# Fitting a nanobody to a ribonuclease P protein

A glycine near the end of a helix marks this site on the ribonuclease P protein component from Katanobacteria. Having no side chain, it leaves the backbone open to a binder, with loops on either side.

Target sequence: MLIKKHRLTTRYEYGKVRRDGTHIPSRFFHLYYLKRYDPTEDTKVGIVVSNKFSKSAPERNHLKRIFREIIRTNFGKIKSGYWIVVHPKFNAKEAKYEKINLDFLKILQKSPFAQEL

Starting nanobody: QVQLVESGGGLVQAGDSLTLSCAASGRISDRYYIGWFRQHPGKEREFVASIRWGYNVTYYADSVKGRFTISRDDVKNMVYLQMNSLKPEDTAVYYCAALYAGRKLLKPESYDYWGQGTQVTVSS

The predicted pose of the binder on its target:
Amino acid sequence: MLIKKHRLTTRYEYGKVRRDGTHIPSRFFHLYYLKRYDPTEDTKVGIVVSNKFSKSAPERNHLKRIFREIIRTNFGKIKSGYWIVVHPKFNAKEAKYEKINLDFLKILQKSPFAQEL
Amino acid sequence: QVQLVESGGGLVQAGDSLTLSCAASGRISDRYYIGWFRQHPGKEREFVASIRWGYNVTYYADSVKGRFTISRDDVKNMVYLQMNSLKPEDTAVYYCAALYAGRKLLKPESYDYWGQGTQVTVSS
Repeated sequence: MLIKKHRLTTRYEYGKVRRDGTHIPSRFFHLYYLKRYDPTEDTKVGIVVSNKFSKSAPERNHLKRIFREIIRTNFGKIKSGYWIVVHPKFNAKEAKYEKINLDFLKILQKSPFAQEL
Repeated sequence: QVQLVESGGGLVQAGDSLTLSCAASGRISDRYYIGWFRQHPGKEREFVASIRWGYNVTYYADSVKGRFTISRDDVKNMVYLQMNSLKPEDTAVYYCAALYAGRKLLKPESYDYWGQGTQVTVSS
């Protein structure tokens, strides 16, 4: 689980990323990111699973836990200065953790928010 | 804001192992990488390895992959470089350095804080 300073928490933050951010689709999720004006501020991530995808609260919470862990274990590869929102797709429900993690790493490689060498 | 002090350098023979330590103090946070560079005589500093503070994300130069391991101890504010199977070409002054995450990891110019260096000499 990400520590508090790395979590998107407000309607404003989520709204700004959705309106002004750049979309990257992938096999198991949609990702939106917004570069912050100050590149030194802490990167924040939010995960959104809507009732439209599943009315089962345990199922939604399970998806959130999977994606939180993927983000947590890969967070050290992400630059500061970004707001990121992840929307799991319905097919992530039945996918193995390892496959979703590989999908995330593939997106990270294409992204401007990956730590540069 | 961040102070770095290396230790553990010395003279060893080819095939030996050696552990370098870097004591970090000041305002360390998970916005930093701590890494190692080395400088051969007459050459520019070259990247060896780095670790993101607070995470187990590591990067290694190709020349040391499989032989060197970087690790950290957040309680002691220490970063370690375990060097195995040492070769004469590993002979250099080794520097600990801190990089603000978001800058380029391989470029010495990106690093804001540097230790004084510790000599490693590997004889054949």

Each chain is numbered sequentially, with no antibody scheme. All structures, and all verdicts on whether an edit strengthened, weakened or maintained binding, were computed rather than measured.

Initially, the nanobody's CDR2 covered that glycine, target Gly76. CDR1 reached target Lys5, His6 and Asp42, while CDR3 ran from target Thr40 to the target's tail, Gln115 to Leu117. Each variant was made from the best design so far, called the parent sequence, and compared with it.

1. L105Q/L106Y in CDR3 was expected to hurt. Both new residues still lay against target Leu117, but position 105 lost its backbone hydrogen bond with target Glu116. Leucines may suit this greasy end of the tail better than more polar side chains.

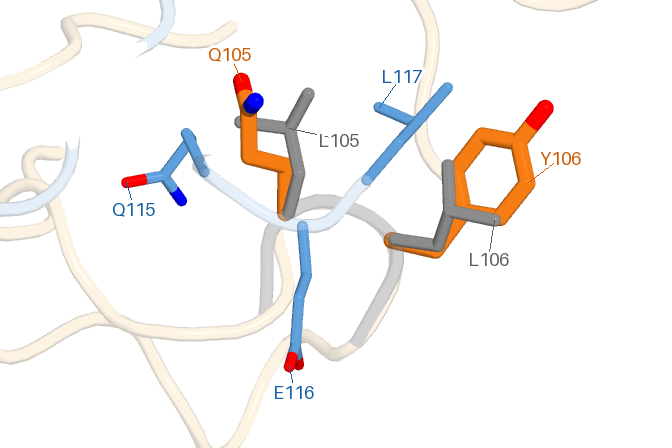
L105Q/L106Y near target Gln115, Glu116 and Leu117, with old side chains gray, new ones orange and target residues blue. Here and below, any dashes link polar atoms that lie close in one sampled model; the text goes by what most predictions agree on, which may be fewer bonds.

2. L99V/Y100H in CDR3 was predicted to be tolerated, without benefit, and was not kept. Histidine only grazed target Thr40, giving up the tyrosine's hydrogen bonds to target Pro39, Thr40 and Ser80, while Val99 made no lasting contact. Those bonds may have been worth little.

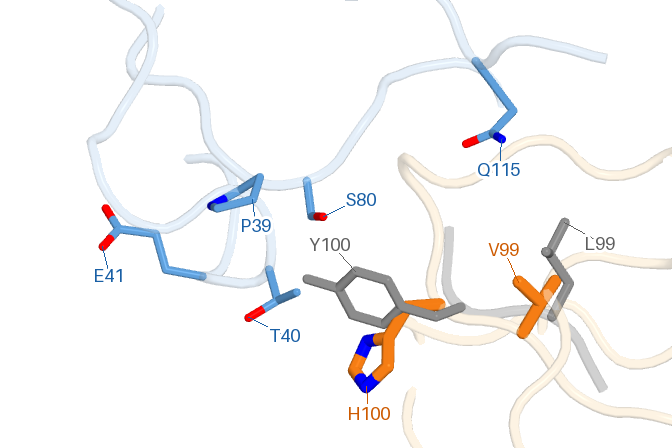
L99V/Y100H near target Pro39, Thr40, Ser80 and Gln115.

3. Y55S/Y59I in CDR2 underperformed in silico. Tyr55 had covered target Phe75 and Gly76, and Tyr59 had rested on target Leu117. The variant could not be placed reliably, perhaps because smaller side chains could not replace those broad rings.

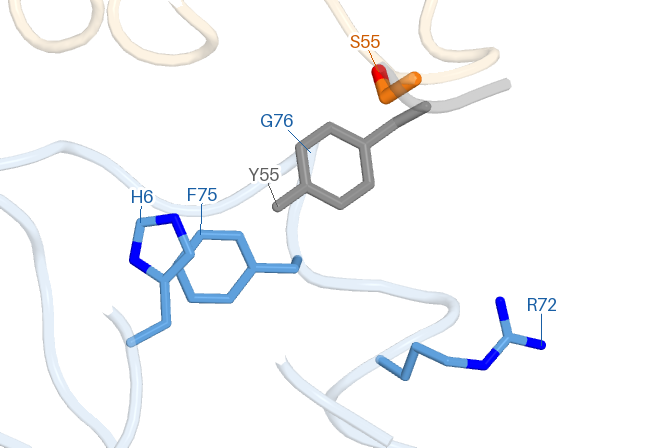
Y55S near target Phe75 and Gly76.

4. R31N/G102F was expected to be a much stronger binder and became the parent sequence. In CDR1, Asn31 hydrogen-bonded to target Asp42, replacing the arginine's salt bridge. In CDR3, Phe102 traded the glycine's backbone bond to target Gln115 for packing against target Pro39 and Thr40. Burying that surface plausibly helped, though neither edit was tested alone.

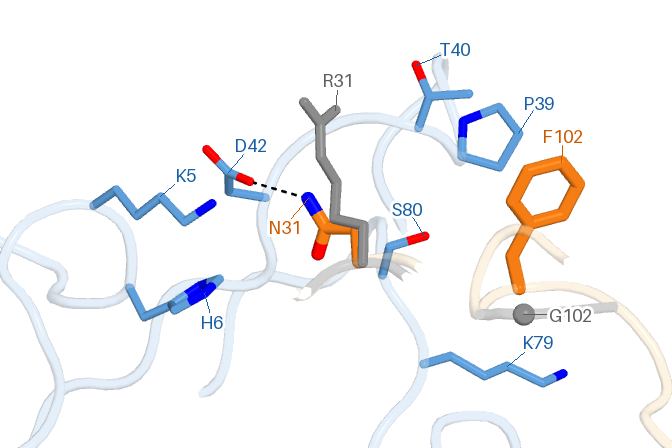
R31N/G102F near target Pro39, Thr40 and Asp42.

5. V57A/Y100P/F102G/K104R was predicted to be damaging. Positions 100 and 102 stopped packing against the target's Thr40 loop, and Ala57 fell short of target Lys77. A new salt bridge from Arg104 to target Glu116 apparently could not compensate.

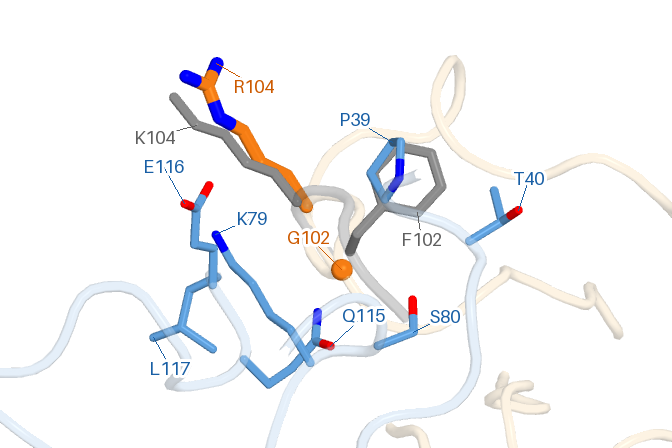
F102G/K104R near target Pro39, Thr40 and Glu116.

6. D30E/N31S/Y33F/L99Y was expected to hurt badly. The three original CDR1 residues had made polar contacts with target Lys5, His6, Asp42 and Gly76, while Leu99 had skimmed target Gln115. No dependable complex emerged, leaving the cause unclear.

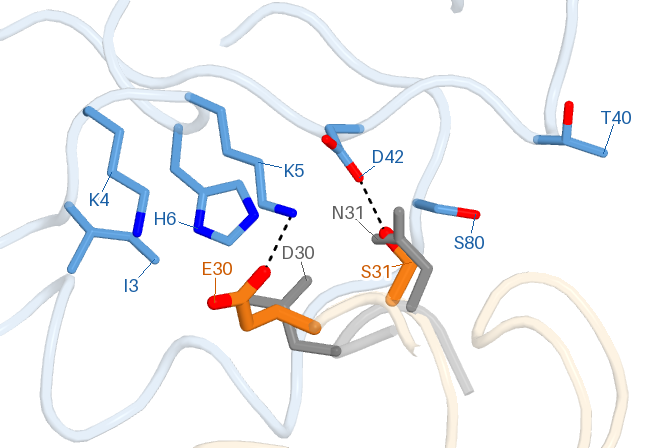
D30E/N31S near target Lys5, His6 and Asp42.

7. D30E/R52S was expected to be a far weaker binder. Glu30 kept the salt bridge to target Lys5 but lost the hydrogen bond to target His6. In CDR2, Arg52 had bonded to the backbone of target Gly76 and Ile78, which serine seemed too short to do.

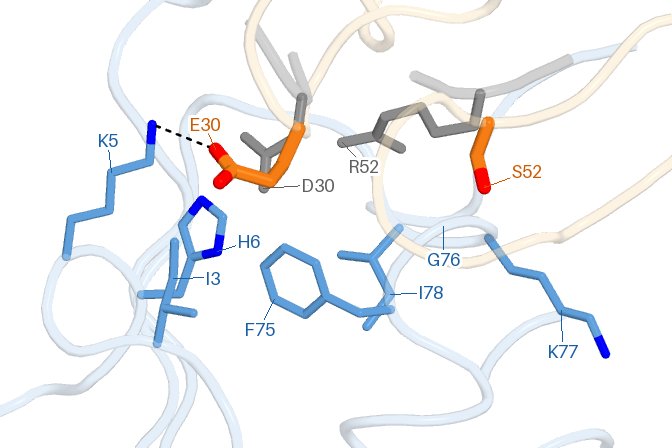
D30E/R52S near target Lys5, His6, Gly76 and Ile78.

8. R52Y/Y100F underperformed severely in silico, with no trustworthy placement on the target. Tyr100 had bonded to the backbone of target Thr40, which a phenylalanine side chain cannot do. At position 52, a rigid ring probably could not copy arginine's bonds to the target backbone.

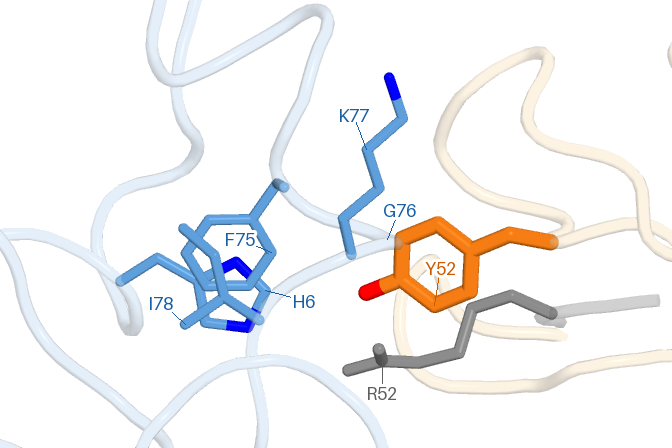
R52Y near target Gly76 and Ile78.

9. Y33L/Y100F outperformed the parent sequence in silico and replaced it. Leu33 in CDR1 still packed against target Gln115, and Phe100 against target Thr40, although the tyrosines' bonds to the target backbone were gone. Nonpolar contact seemed sufficient here, which also pointed to R52Y as the previous variant's likely problem.

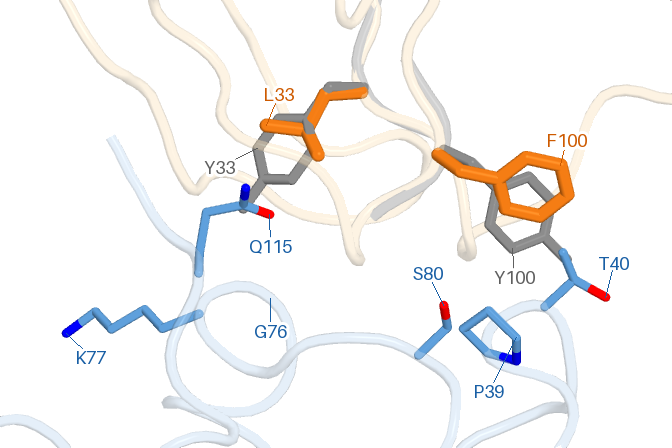
Y33L/Y100F near target Thr40, Gly76 and Gln115.

10. V57I/L106H was expected to be a weaker binder. Ile57 still met target Gly76 and Lys77, and His106 still met target Leu117, though the binder's Leu105 slipped off target Gln115. These similar contacts explained little, but polar histidine may be a poorer partner for leucine.

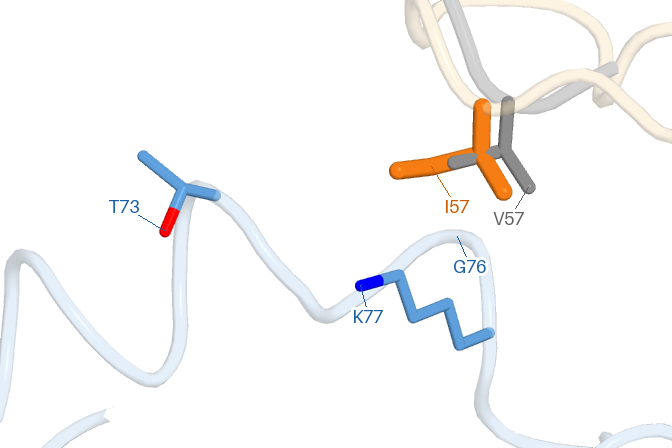
V57I near target Thr73, Gly76 and Lys77.

11. R52L/L99N/A101D/R103T was predicted to be highly damaging, and its binding geometry was uncertain. Leucine lacks the hydrogen bond donors that Arg52 had offered target Gly76 and Ile78. The CDR3 edits may also have disturbed the backbone bonds from positions 101 and 103 to target Gln115.

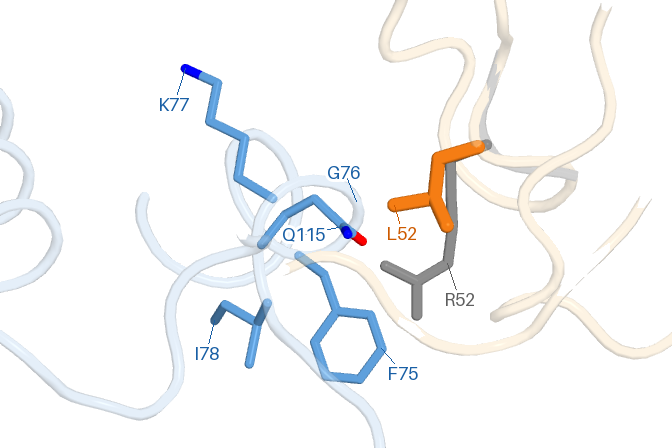
R52L laid onto the earlier design's pose, near target Gly76 and Ile78.

12. R52K/F100W was expected to hurt greatly. Lysine kept the bonds to target Gly76 and Ile78, and tryptophan added bonds to target Thr40 and Ser80. Elsewhere, the binder's Asn31 and Leu33 lost packing against target Ser80 and Gln115, respectively. The contacts did not clearly account for so large a drop.

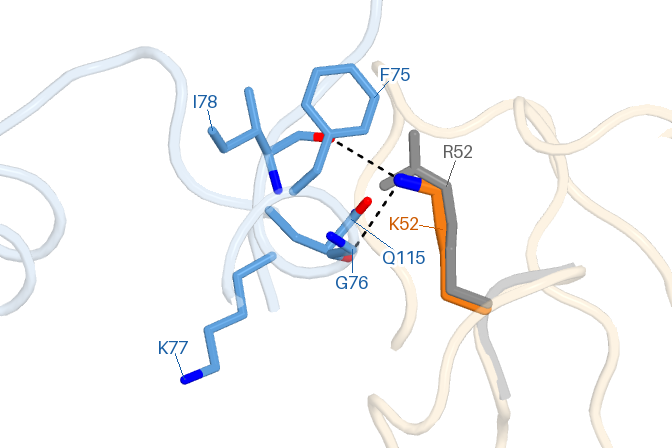
R52K near target Gly76 and Ile78.

13. D30H/K104Y underperformed by a wide margin in silico. His30 still touched target His6 but lost the hydrogen bond to it and the salt bridge with target Lys5. Tyr104 gained a hydrogen bond to target Glu116, so the missing negative charge at position 30 was a plausible cause.

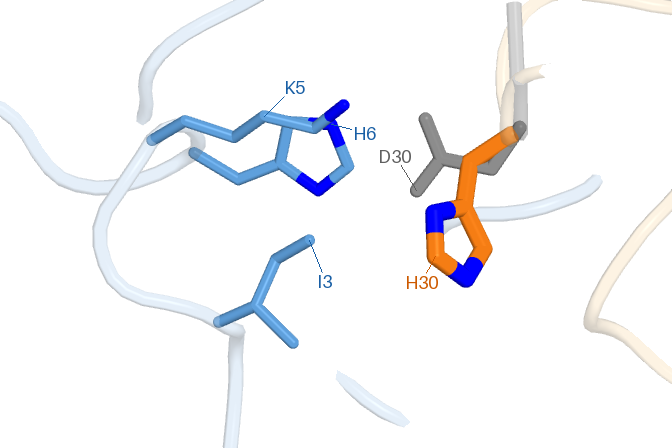
D30H near target Ile3, Lys5 and His6.

14. Y55I/A101E was expected to be a much weaker binder, and no convincing complex was found. Branched isoleucine may cover target Phe75 and Gly76 less well than a flat ring. Glutamate may also be too bulky where the backbone of Ala101 had met target Gln115.

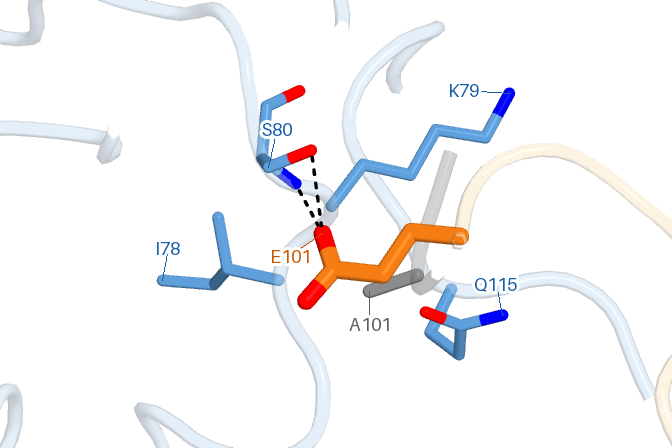
A101E near target Ser80 and Gln115.

15. N31S/L33M in CDR1 was predicted to be very damaging. Ser31 kept the hydrogen bond to target Asp42 but lost contact with target Ser80. Met33 only brushed target Gln115, and the binder's Leu105 also lost its packing there, suggesting a looser fit around the tail.

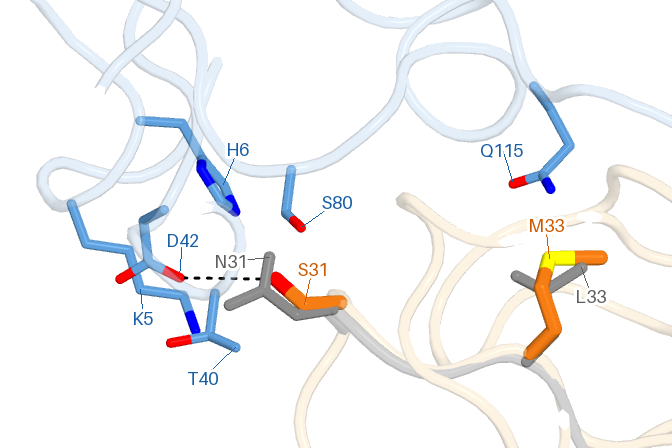
N31S/L33M near target Asp42, Ser80 and Gln115.

16. R52D/L106S was expected to hurt severely and left the nanobody's position unresolved. Aspartate would probably repel the backbone oxygens of target Gly76 and Ile78, where arginine had bonded. Serine also removed the nonpolar bulk that had met target Leu117.

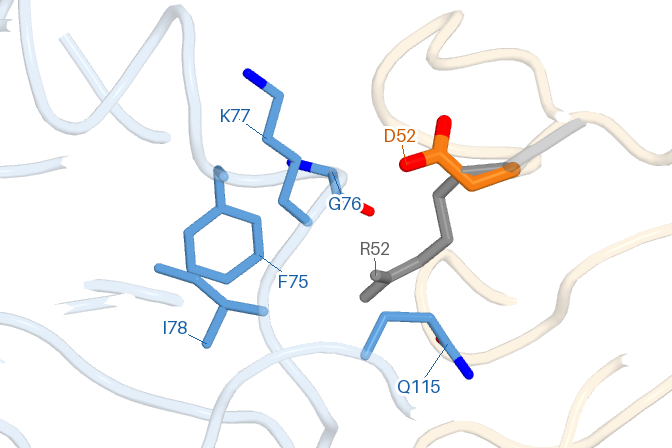
R52D laid onto the earlier design's pose, near target Gly76 and Ile78.

17. V57S/Y59F/A101S/D112E was predicted to be advantageous and was kept. Ser101 added a hydrogen bond to the backbone of target Ser80, and Phe59 exchanged contact with target Leu117 for target Lys77. Ser57 stayed against target Gly76, while position 112 still had no stable contact. The new bond may have contributed, but no edit was isolated.

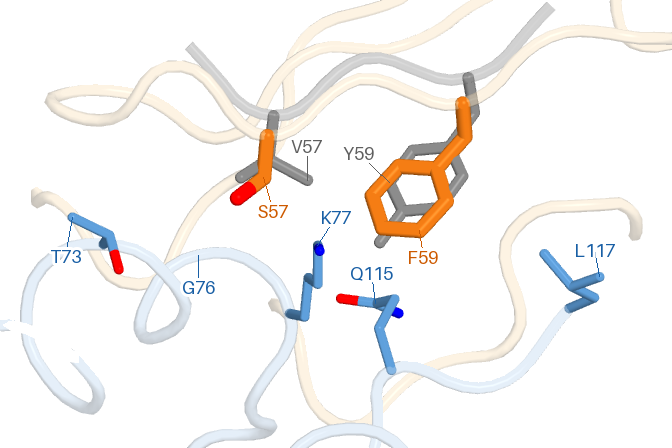
V57S/Y59F near target Gly76, Lys77, Gln115 and Leu117.

That variant was the best overall. It carried R31N/Y33L/V57S/Y59F/Y100F/A101S/G102F/D112E and was expected to be a far stronger binder than the starting nanobody, with a confidently modelled interface.

Final sequence: QVQLVESGGGLVQAGDSLTLSCAASGRISDNYLIGWFRQHPGKEREFVASIRWGYNSTFYADSVKGRFTISRDDVKNMVYLQMNSLKPEDTAVYYCAALFSFRKLLKPESYEYWGQGTQVTVSS

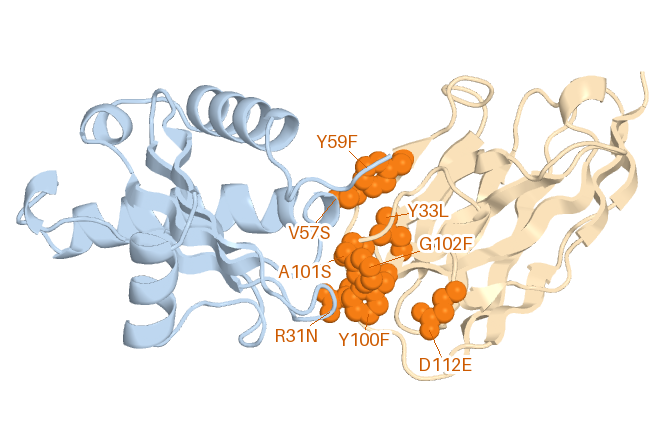
The final complex, with the target pale blue, the binder pale orange and side chains that differ from the start as orange spheres.

At the target's helix end, the predictions favored Arg52 bonding to the backbone of target Gly76 and Ile78, flanked by aromatic rings at binder positions 55 and 59. In CDR1, they favored Asp30 against target Lys5 and His6, Asn31 against target Asp42, and Leu33 against target Gln115. In CDR3, they favored phenylalanines at 100 and 102 over the target's Thr40 loop, a small residue such as serine at 101, and leucines at 105 and 106 beside target Leu117, with backbone bonds holding the tail.

The predictions disfavored every variant that replaced the binder's Arg52, Asp30, Tyr55 or Leu106, even when charge was conserved, though each replacement came with other edits. They also argued against trading close packing for extra polar contacts, which did not reliably improve predicted binding.